User: A tryptophan on a strand, with other aromatic residues around it, marks this site on a YopX protein domain-containing protein from Bacteroidota.

The target sequence is: MKYYKYKWNELRGDQFDNWGFSMWYFEIGEDEFPNRQIEIYDNGKKLKYSQENLDDKYGGLGDQKLDLSEFNEIECTKIEFENNWN

The starting 69-residue minibinder is: QEEEAIEALLKYLYRQSGGVLSTPRRFFRFQRRWAPVAENFSRAERRRIHRIRRRLWLRLLEEEEEEQQ

Computed backbone of the complex, before any changes:
């Protein structure tokens, strides 16, 4: 597994714009698809997605390979990911 | 088949999100458009649809690359 984080500097574009911007965390499998995903918004809202909890009314787990060349992402550690997951 | 109907729905959602390009903007936009639609499906159906989404996305990306040659 590989772990990345990415600061998304756009609002959602829906009724939850007042959540602010978000920090995204990805756990990427060997197939290059997201296995777990965290979204942390400026207002403290935290969304978590996994193979067991793929989506809810706010969004869902990504279904696309993460293109590292187009994301200005920073590698993070598994420990950092788990601290935010829990 | 039921899968063909699901793929047609997903293609529609990809077009409404600005296509199937693997960019950060489109990745996030599709996820936000999917949430309201997902309310019409059970958890088991959404798991199956998620696998269909991965396969469809790869196929559409390949088709788009061929059209650009």
């Amino acid at each position: 597994m590989k772990y990345y984080k990415y600061k998304w500097n756009e609002l959602r574009g829906d009724q939850f714009d007042n959540w602010g911007f978000s920090m995204w965390y990805f756990e990427i499998g060997e197939d290059e698809f997201p296995n777990r995903q965290i979204e942390i918004y400026d207002n403290g809202k935290k969304l978590k997605y996994s193979q067991e909890n793929l989506d809810d009314k706010y969004g869902g787990l990504g279904d696309q390979k993460l293109d590292l060349s187009e994301f200005n992402e920073i590698e993070c550690t598994k420990i950092e990911f788990e601290n935010n997951w829990n | 088949q039921e899968e063909e109907a699901i793929e047609a729905l997903l293609k529609y959602l990809y077009r409404q999100s600005g296509g199937v390009l693997s960019t950060p903007r489109r990745f996030f936009r599709f996820q936000r458009r999917w949430a309201p639609v997902a309310e019409n499906f059970s958890r088991a159906e959404r798991r199956r649809i998620h696998r269909i989404r991965r396969r469809l996305w790869l196929r559409l990306l390949e088709e788009e690359e061929e059209e650009q040659q």

Where does a candidate with binder replacements R25W, F28M, A35Q and R46W stand relative to the start?

Expert: Every structure and binding verdict here comes from computation, not experiment. This candidate is predicted to fall behind. It alters helices 2 and 3, trading two arginines for bulky tryptophans, but neither design is placed reliably on the target, so contacts cannot explain the loss.

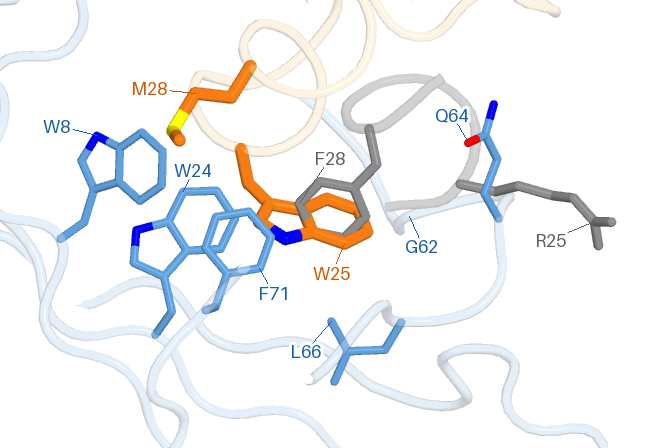
R25W and F28M near target W8, W24 and F71, with the old binder laid onto the new pose, old side chains gray, new ones orange and target residues blue. These views use one predicted model apiece and draw its polar contacts as dashes; the text goes by what most predictions agree on, which may be fewer bonds.

User: Does the candidate with T23K, Q31E and W57F gain or lose affinity?

Expert: It loses predicted affinity. A loop and helix 2 acquire charges, and helix 3 gets a smaller ring, but the binding position remains uncertain.

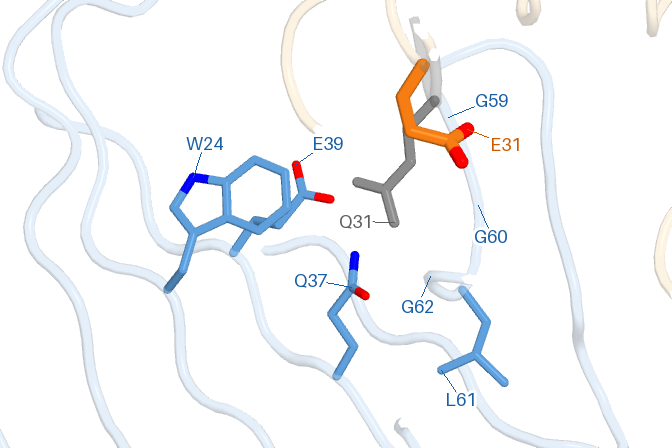
Q31E near target W24, Q37 and G60.

User: Is F30L likely to strengthen binding?

Expert: No, it is predicted to be about neutral. Exchanging this helix 2 ring for a smaller hydrophobic side chain leaves the docking unresolved.

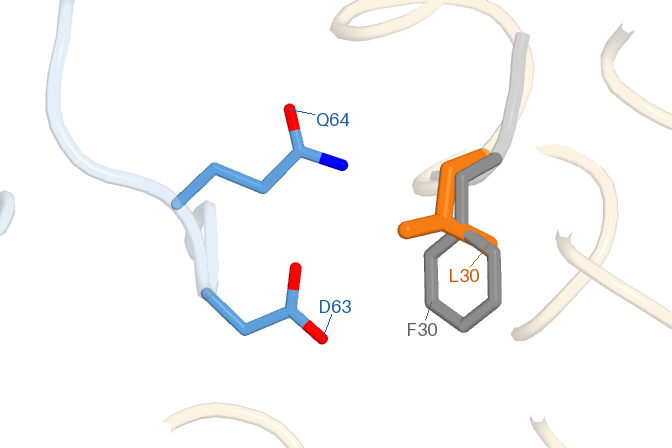
F30L near target D63 and Q64.

User: Does R32Y retain, exceed or fall short of the starting design's binding?

Expert: It roughly retains the predicted binding. The tyrosine removes a positive charge from helix 2 and finds no consistent partner on the target.

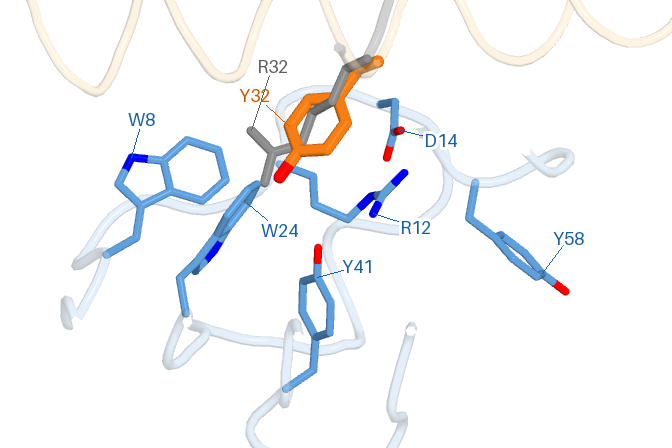
R32Y near target W8, R12 and Y58.

User: Where do R25H, F30N and R32E together stand?

Expert: Behind in predicted binding, so the start remains the current lead. Helix 2 loses positive charge and a hydrophobic ring, with no dependable placement to show why that matters.

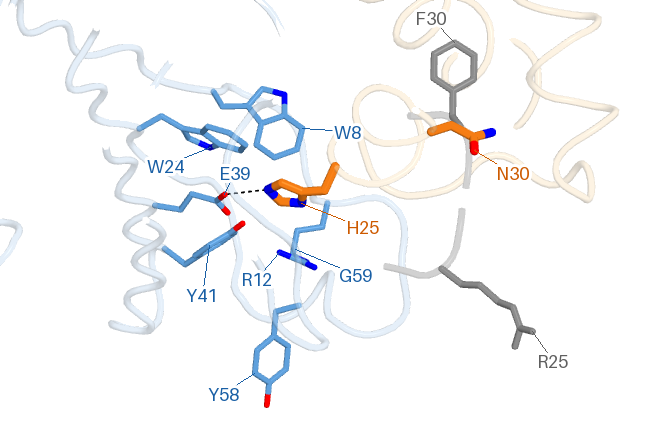
R25H and F30N near target W8, R12 and W24, with the old binder laid onto the new pose.

User: Tell me whether P24I, F27V, Q31E and H50R gain or lose affinity.

Expert: They gain a great deal of predicted affinity, and this candidate becomes the current lead. The binder now has a defined position. On helix 2, I24 nestles against target Y6, W8, E70 and F71, and its backbone hydrogen-bonds to E70. Binder V27 meets target Q64 and L66, while E31 rests on target G60, close to the like charge of D63.

On helix 3, R50 forms salt bridges with target D55 and D63 and hydrogen-bonds to the target backbone at L54 and L61. Hydrophobic packing plus a long cation between acids plausibly anchors the binder, though no replacement can be credited alone.

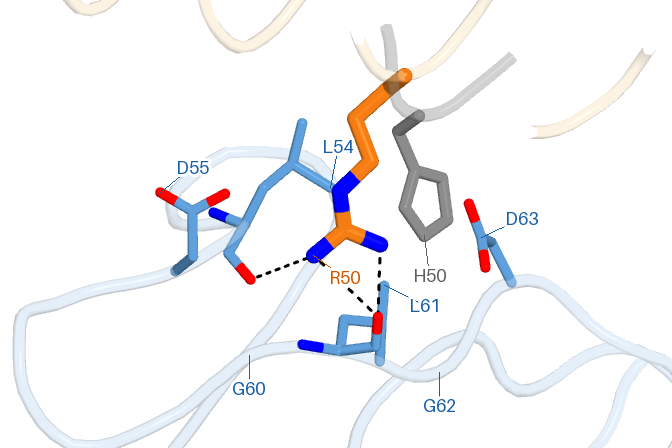
H50R near target L54, D55, L61 and D63.

User: Is binder L61E likely to strengthen binding?

Expert: Yes, the prediction improves, and L61E joins the current lead. Neither side chain at this helix 3 position keeps contact with the target, although binder R26 gains a hydrogen bond to target Q64. The benefit seems indirect, and its cause is unclear.

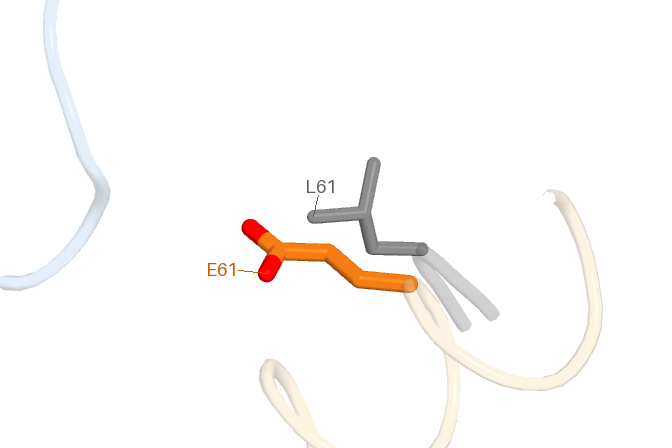
Binder L61E, with no target residue close enough to draw.

User: Do S22G, T23K and R26T retain, exceed or fall short of the current lead's binding?

Expert: They exceed it in the prediction, and all are carried forward. In the binder's loop, S22 and T23 give up hydrogen bonds to target E70, which K23 only brushes. Instead, G22 uses its backbone to bond with target Q64 and the backbone of D67. On helix 2, T26 loses the arginine's bond to target Q64, while R29 gains a salt bridge with target E10. Glycine's flexibility may help the loop settle, but its effect is not isolated.

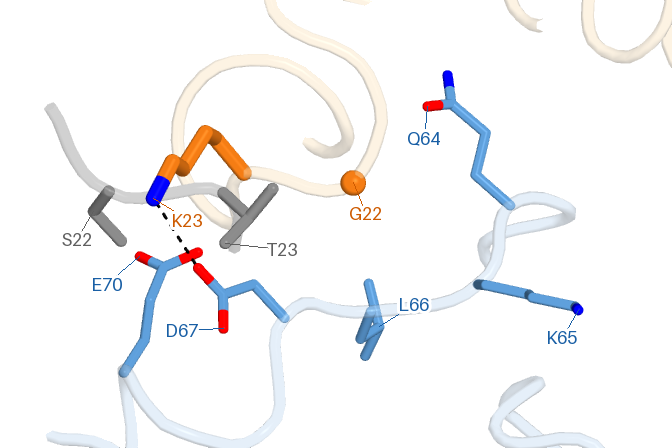
S22G and T23K near target Q64, D67 and E70, with the old binder laid onto the new pose.

User: Where does the candidate with L21A, F28G and R47A stand?

Expert: Far behind in predicted binding, with no reliable placement. In the current lead, F28 on helix 2 lies among target W8, W24, F26, Q37 and G62. Binder R47 on helix 3 touches target L54 and bonds to the Q51 backbone, and loop residue L21 grazes target Q64. All three side chains shrink together, so the cause cannot be assigned.

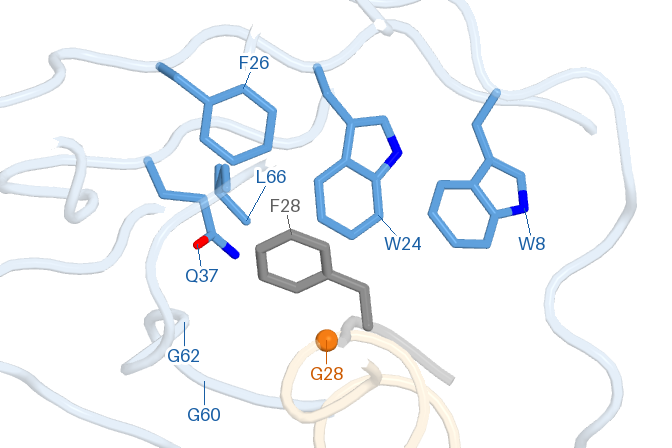
F28G near target W8, W24 and F26, with the candidate laid onto the earlier pose.

User: Do L21Y, F28H and W57L gain or lose affinity?

Expert: They lose much predicted affinity, and the docking becomes uncertain. Histidine is more polar than the phenylalanine facing the target's aromatics. On helix 3, W57 lies against target D63 and Q64 and gives D63 a hydrogen bond that a leucine side chain cannot. Either change, or the loop tyrosine, could contribute.

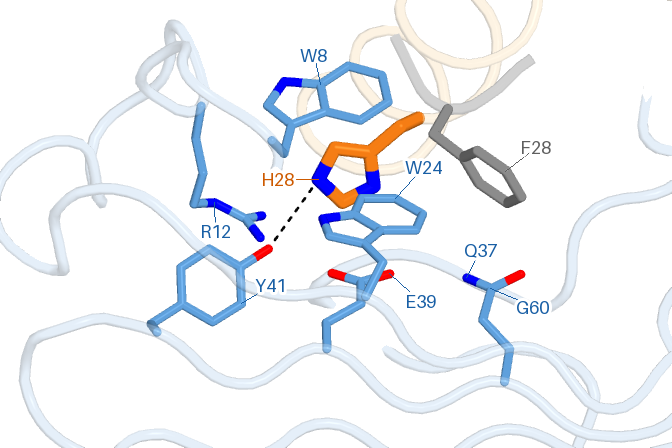
F28H near target W8, W24 and Q37.

User: Are K23E, F28I, E31Q and W57F likely to strengthen binding?

Expert: No, they are expected to weaken it greatly. Binder E23 brings a negative charge near target E70. Binder I28 touches target Y6, W8 and W24 but misses F26, Q37 and G62, and F57 keeps only target Q64. Binder Q31 removes the like-charge pairing with target D63 and bonds to the G60 backbone, but any benefit appears outweighed.

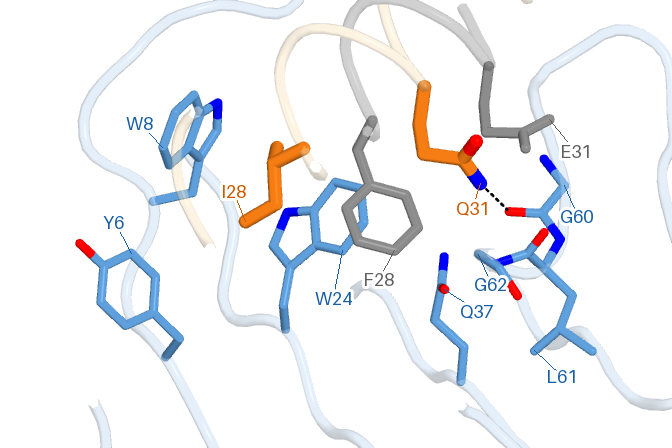
F28I and E31Q near target W8, W24 and G60.

User: Do G22S, I24P and R50H retain, exceed or fall short of the current lead's binding?

Expert: These reversions fall far short in the prediction. Binder S22 preserves the loop's backbone bonds, but P24 loses target Y6, W8 and the bond to E70, as proline has no backbone NH to donate. Binder H50 hydrogen-bonds to target D55 but lacks arginine's salt bridges and bonds to the target backbone. The latter two replacements look the likelier causes.

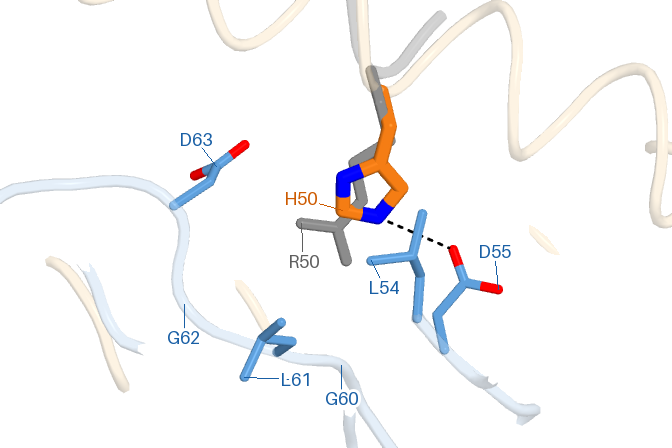
R50H near target L54, D55 and D63.

User: Where does A35F alone stand?

Expert: Far behind in predicted binding, and without a settled position. The alanine on helix 2 fits against target K57 and Y58, where there is probably too little room for a phenyl ring.

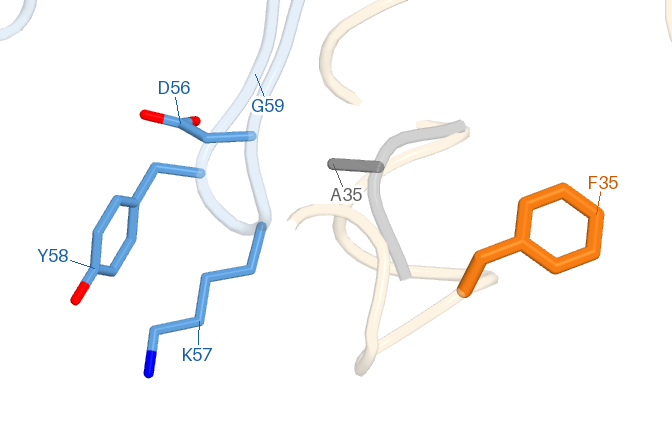
A35F near target K57 and Y58, with the candidate laid onto the earlier pose.

User: Does F28T gain or lose affinity?

Expert: It loses predicted affinity sharply and no longer docks convincingly. A short, polar, branched side chain may be a poor match for target W8, W24 and F26, and threonine also tends to disfavor helices.

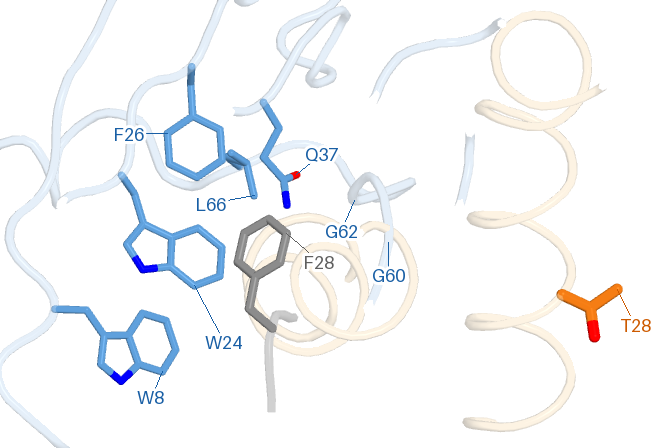
F28T near target W8, W24 and F26, with the candidate laid onto the earlier pose.

User: Are K23Q, R46M and R54P likely to strengthen binding?

Expert: No, modelled binding is far weaker and the placement unreliable. Binder K23 has little contact to lose, but R46 forms a salt bridge with target D55, and R54 leans on target F33 and D63. Methionine cannot make that bridge, and proline may kink helix 3; their effects are not separated.

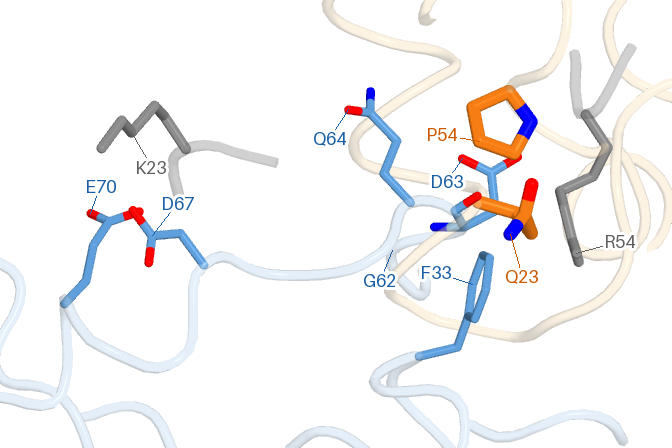
R54P and K23Q near target F33, D63 and E70, with the candidate laid onto the earlier pose.

User: Do V27M, R29N and E31I retain, exceed or fall short of the current lead's binding?

Expert: They fall far short of its predicted binding. Binder M27 additionally reaches target F26 and G62, and I31 meets target W24 instead of G60. However, N29 loses the salt bridge to target E10, binder I24 leaves target W8, and F28 leaves target Q37 and G62. The added hydrophobic groups may displace their neighbors.

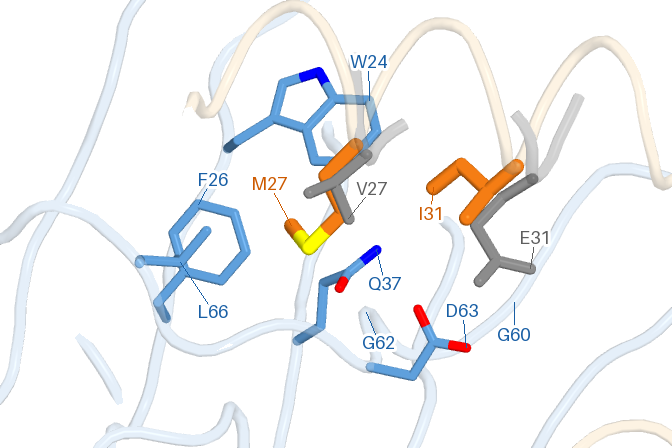
E31I and V27M near target W24, F26 and G62.

User: Where does the candidate with L21A, K23S, I24L and R50L stand?

Expert: Far behind, by prediction. The loop positions still only skim the target, and L24 exchanges target W8 for L66. Binder L50 loses arginine's whole polar network, and nearby R47 lets go of target Q51 and L54. That loosening of helix 3 is a plausible cause, though not an isolated one.

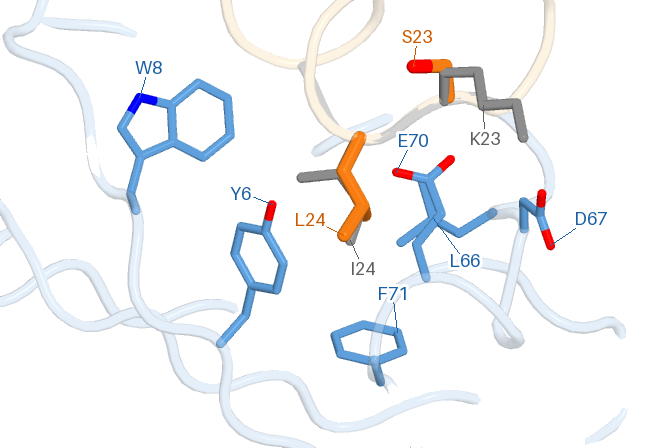
I24L and K23S near target Y6, L66, E70 and F71.

User: Does R25G gain or lose affinity?

Expert: It loses predicted affinity. The arginine on helix 2 lies against target W8, which glycine scarcely reaches. Despite some new packing elsewhere, binder V27 also loses target L66, and F28 loses target F26 and Q37. Arginine may both cover the indole ring and steady the helix.

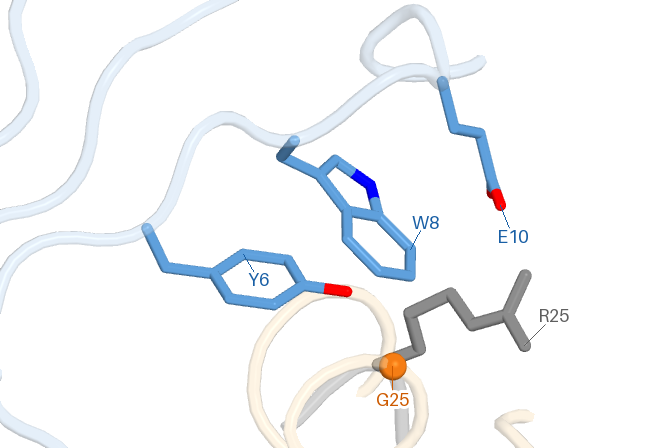
R25G near target Y6, W8 and E10.

User: Are binder V20R, F28G, E39Q and R47A likely to strengthen binding?

Expert: No, they are predicted to be about neutral, and the current lead stays. Loop position 20 remains out of steady contact, G28 only grazes target W8 and W24, and A47 loses target Q51 and L54. Binder R50 also loses its bridge to target D55. In return, Q39 on helix 2 bonds to the target D56 backbone, and the loop packs closer to target Q64, D67 and E70.

These gains may compensate, but the contacts do not fully explain why F28G and R47A are tolerated here and fare so badly alongside L21A.

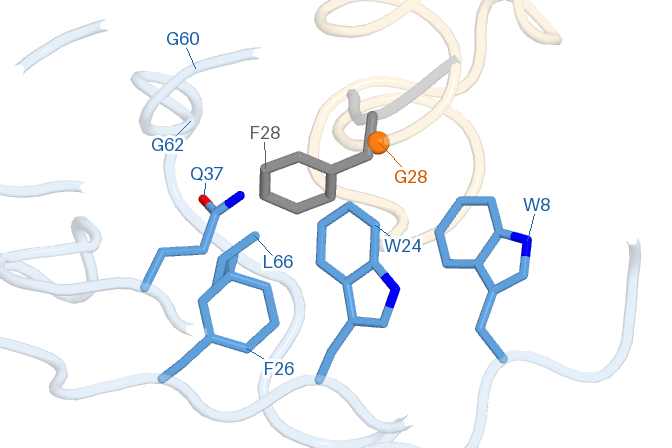
F28G near target W8, W24 and F26.

User: Which design is best overall?

Expert: The current lead, predicted to bind far better than the start. It carries S22G, T23K, P24I, R26T, F27V, Q31E, H50R and L61E.

Its sequence is: QEEEAIEALLKYLYRQSGGVLGKIRTVFRFERRWAPVAENFSRAERRRIRRIRRRLWLRLEEEEEEEQQ

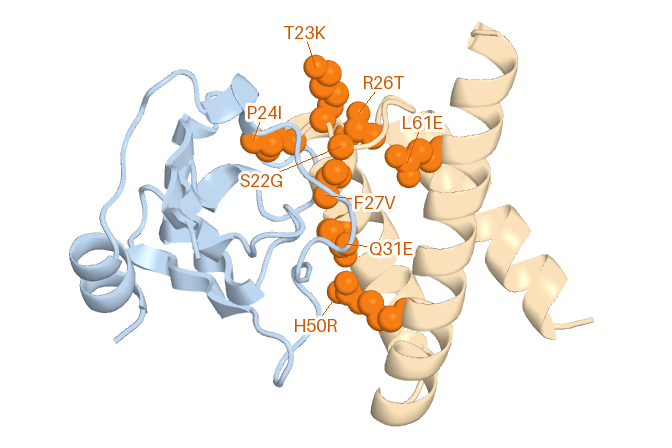
The whole final complex, with the target pale blue, the binder pale orange and side chains that differ from the start as orange spheres.

User: What does this target want from a binder?

Expert: The predictions favor a hydrophobic face on helix 2, with I24 and F28 against target Y6, W8, W24, F26 and F71, and compact V27 beside target L66. They also favor a long R25 over target W8, a small A35 beside target K57 and Y58, and a loop whose backbone bonds to target Q64 and D67.

Around that face, the favored design meets acids with arginines: R29 pairs with target E10, R46 with D55, R53 with D63, and R50 with both D55 and D63. Binder W57 adds a hydrogen bond to target D63. Support for most of these comes from contacts or grouped replacements.

The clearest things to avoid, each predicted to weaken binding alone, are a bulky ring at binder position 35, threonine at 28 and glycine at 25. Candidates that introduce helix prolines or replace R50 or W57 also fare poorly. Phenylalanine is the safest choice at 28, although one combination does about as well without it.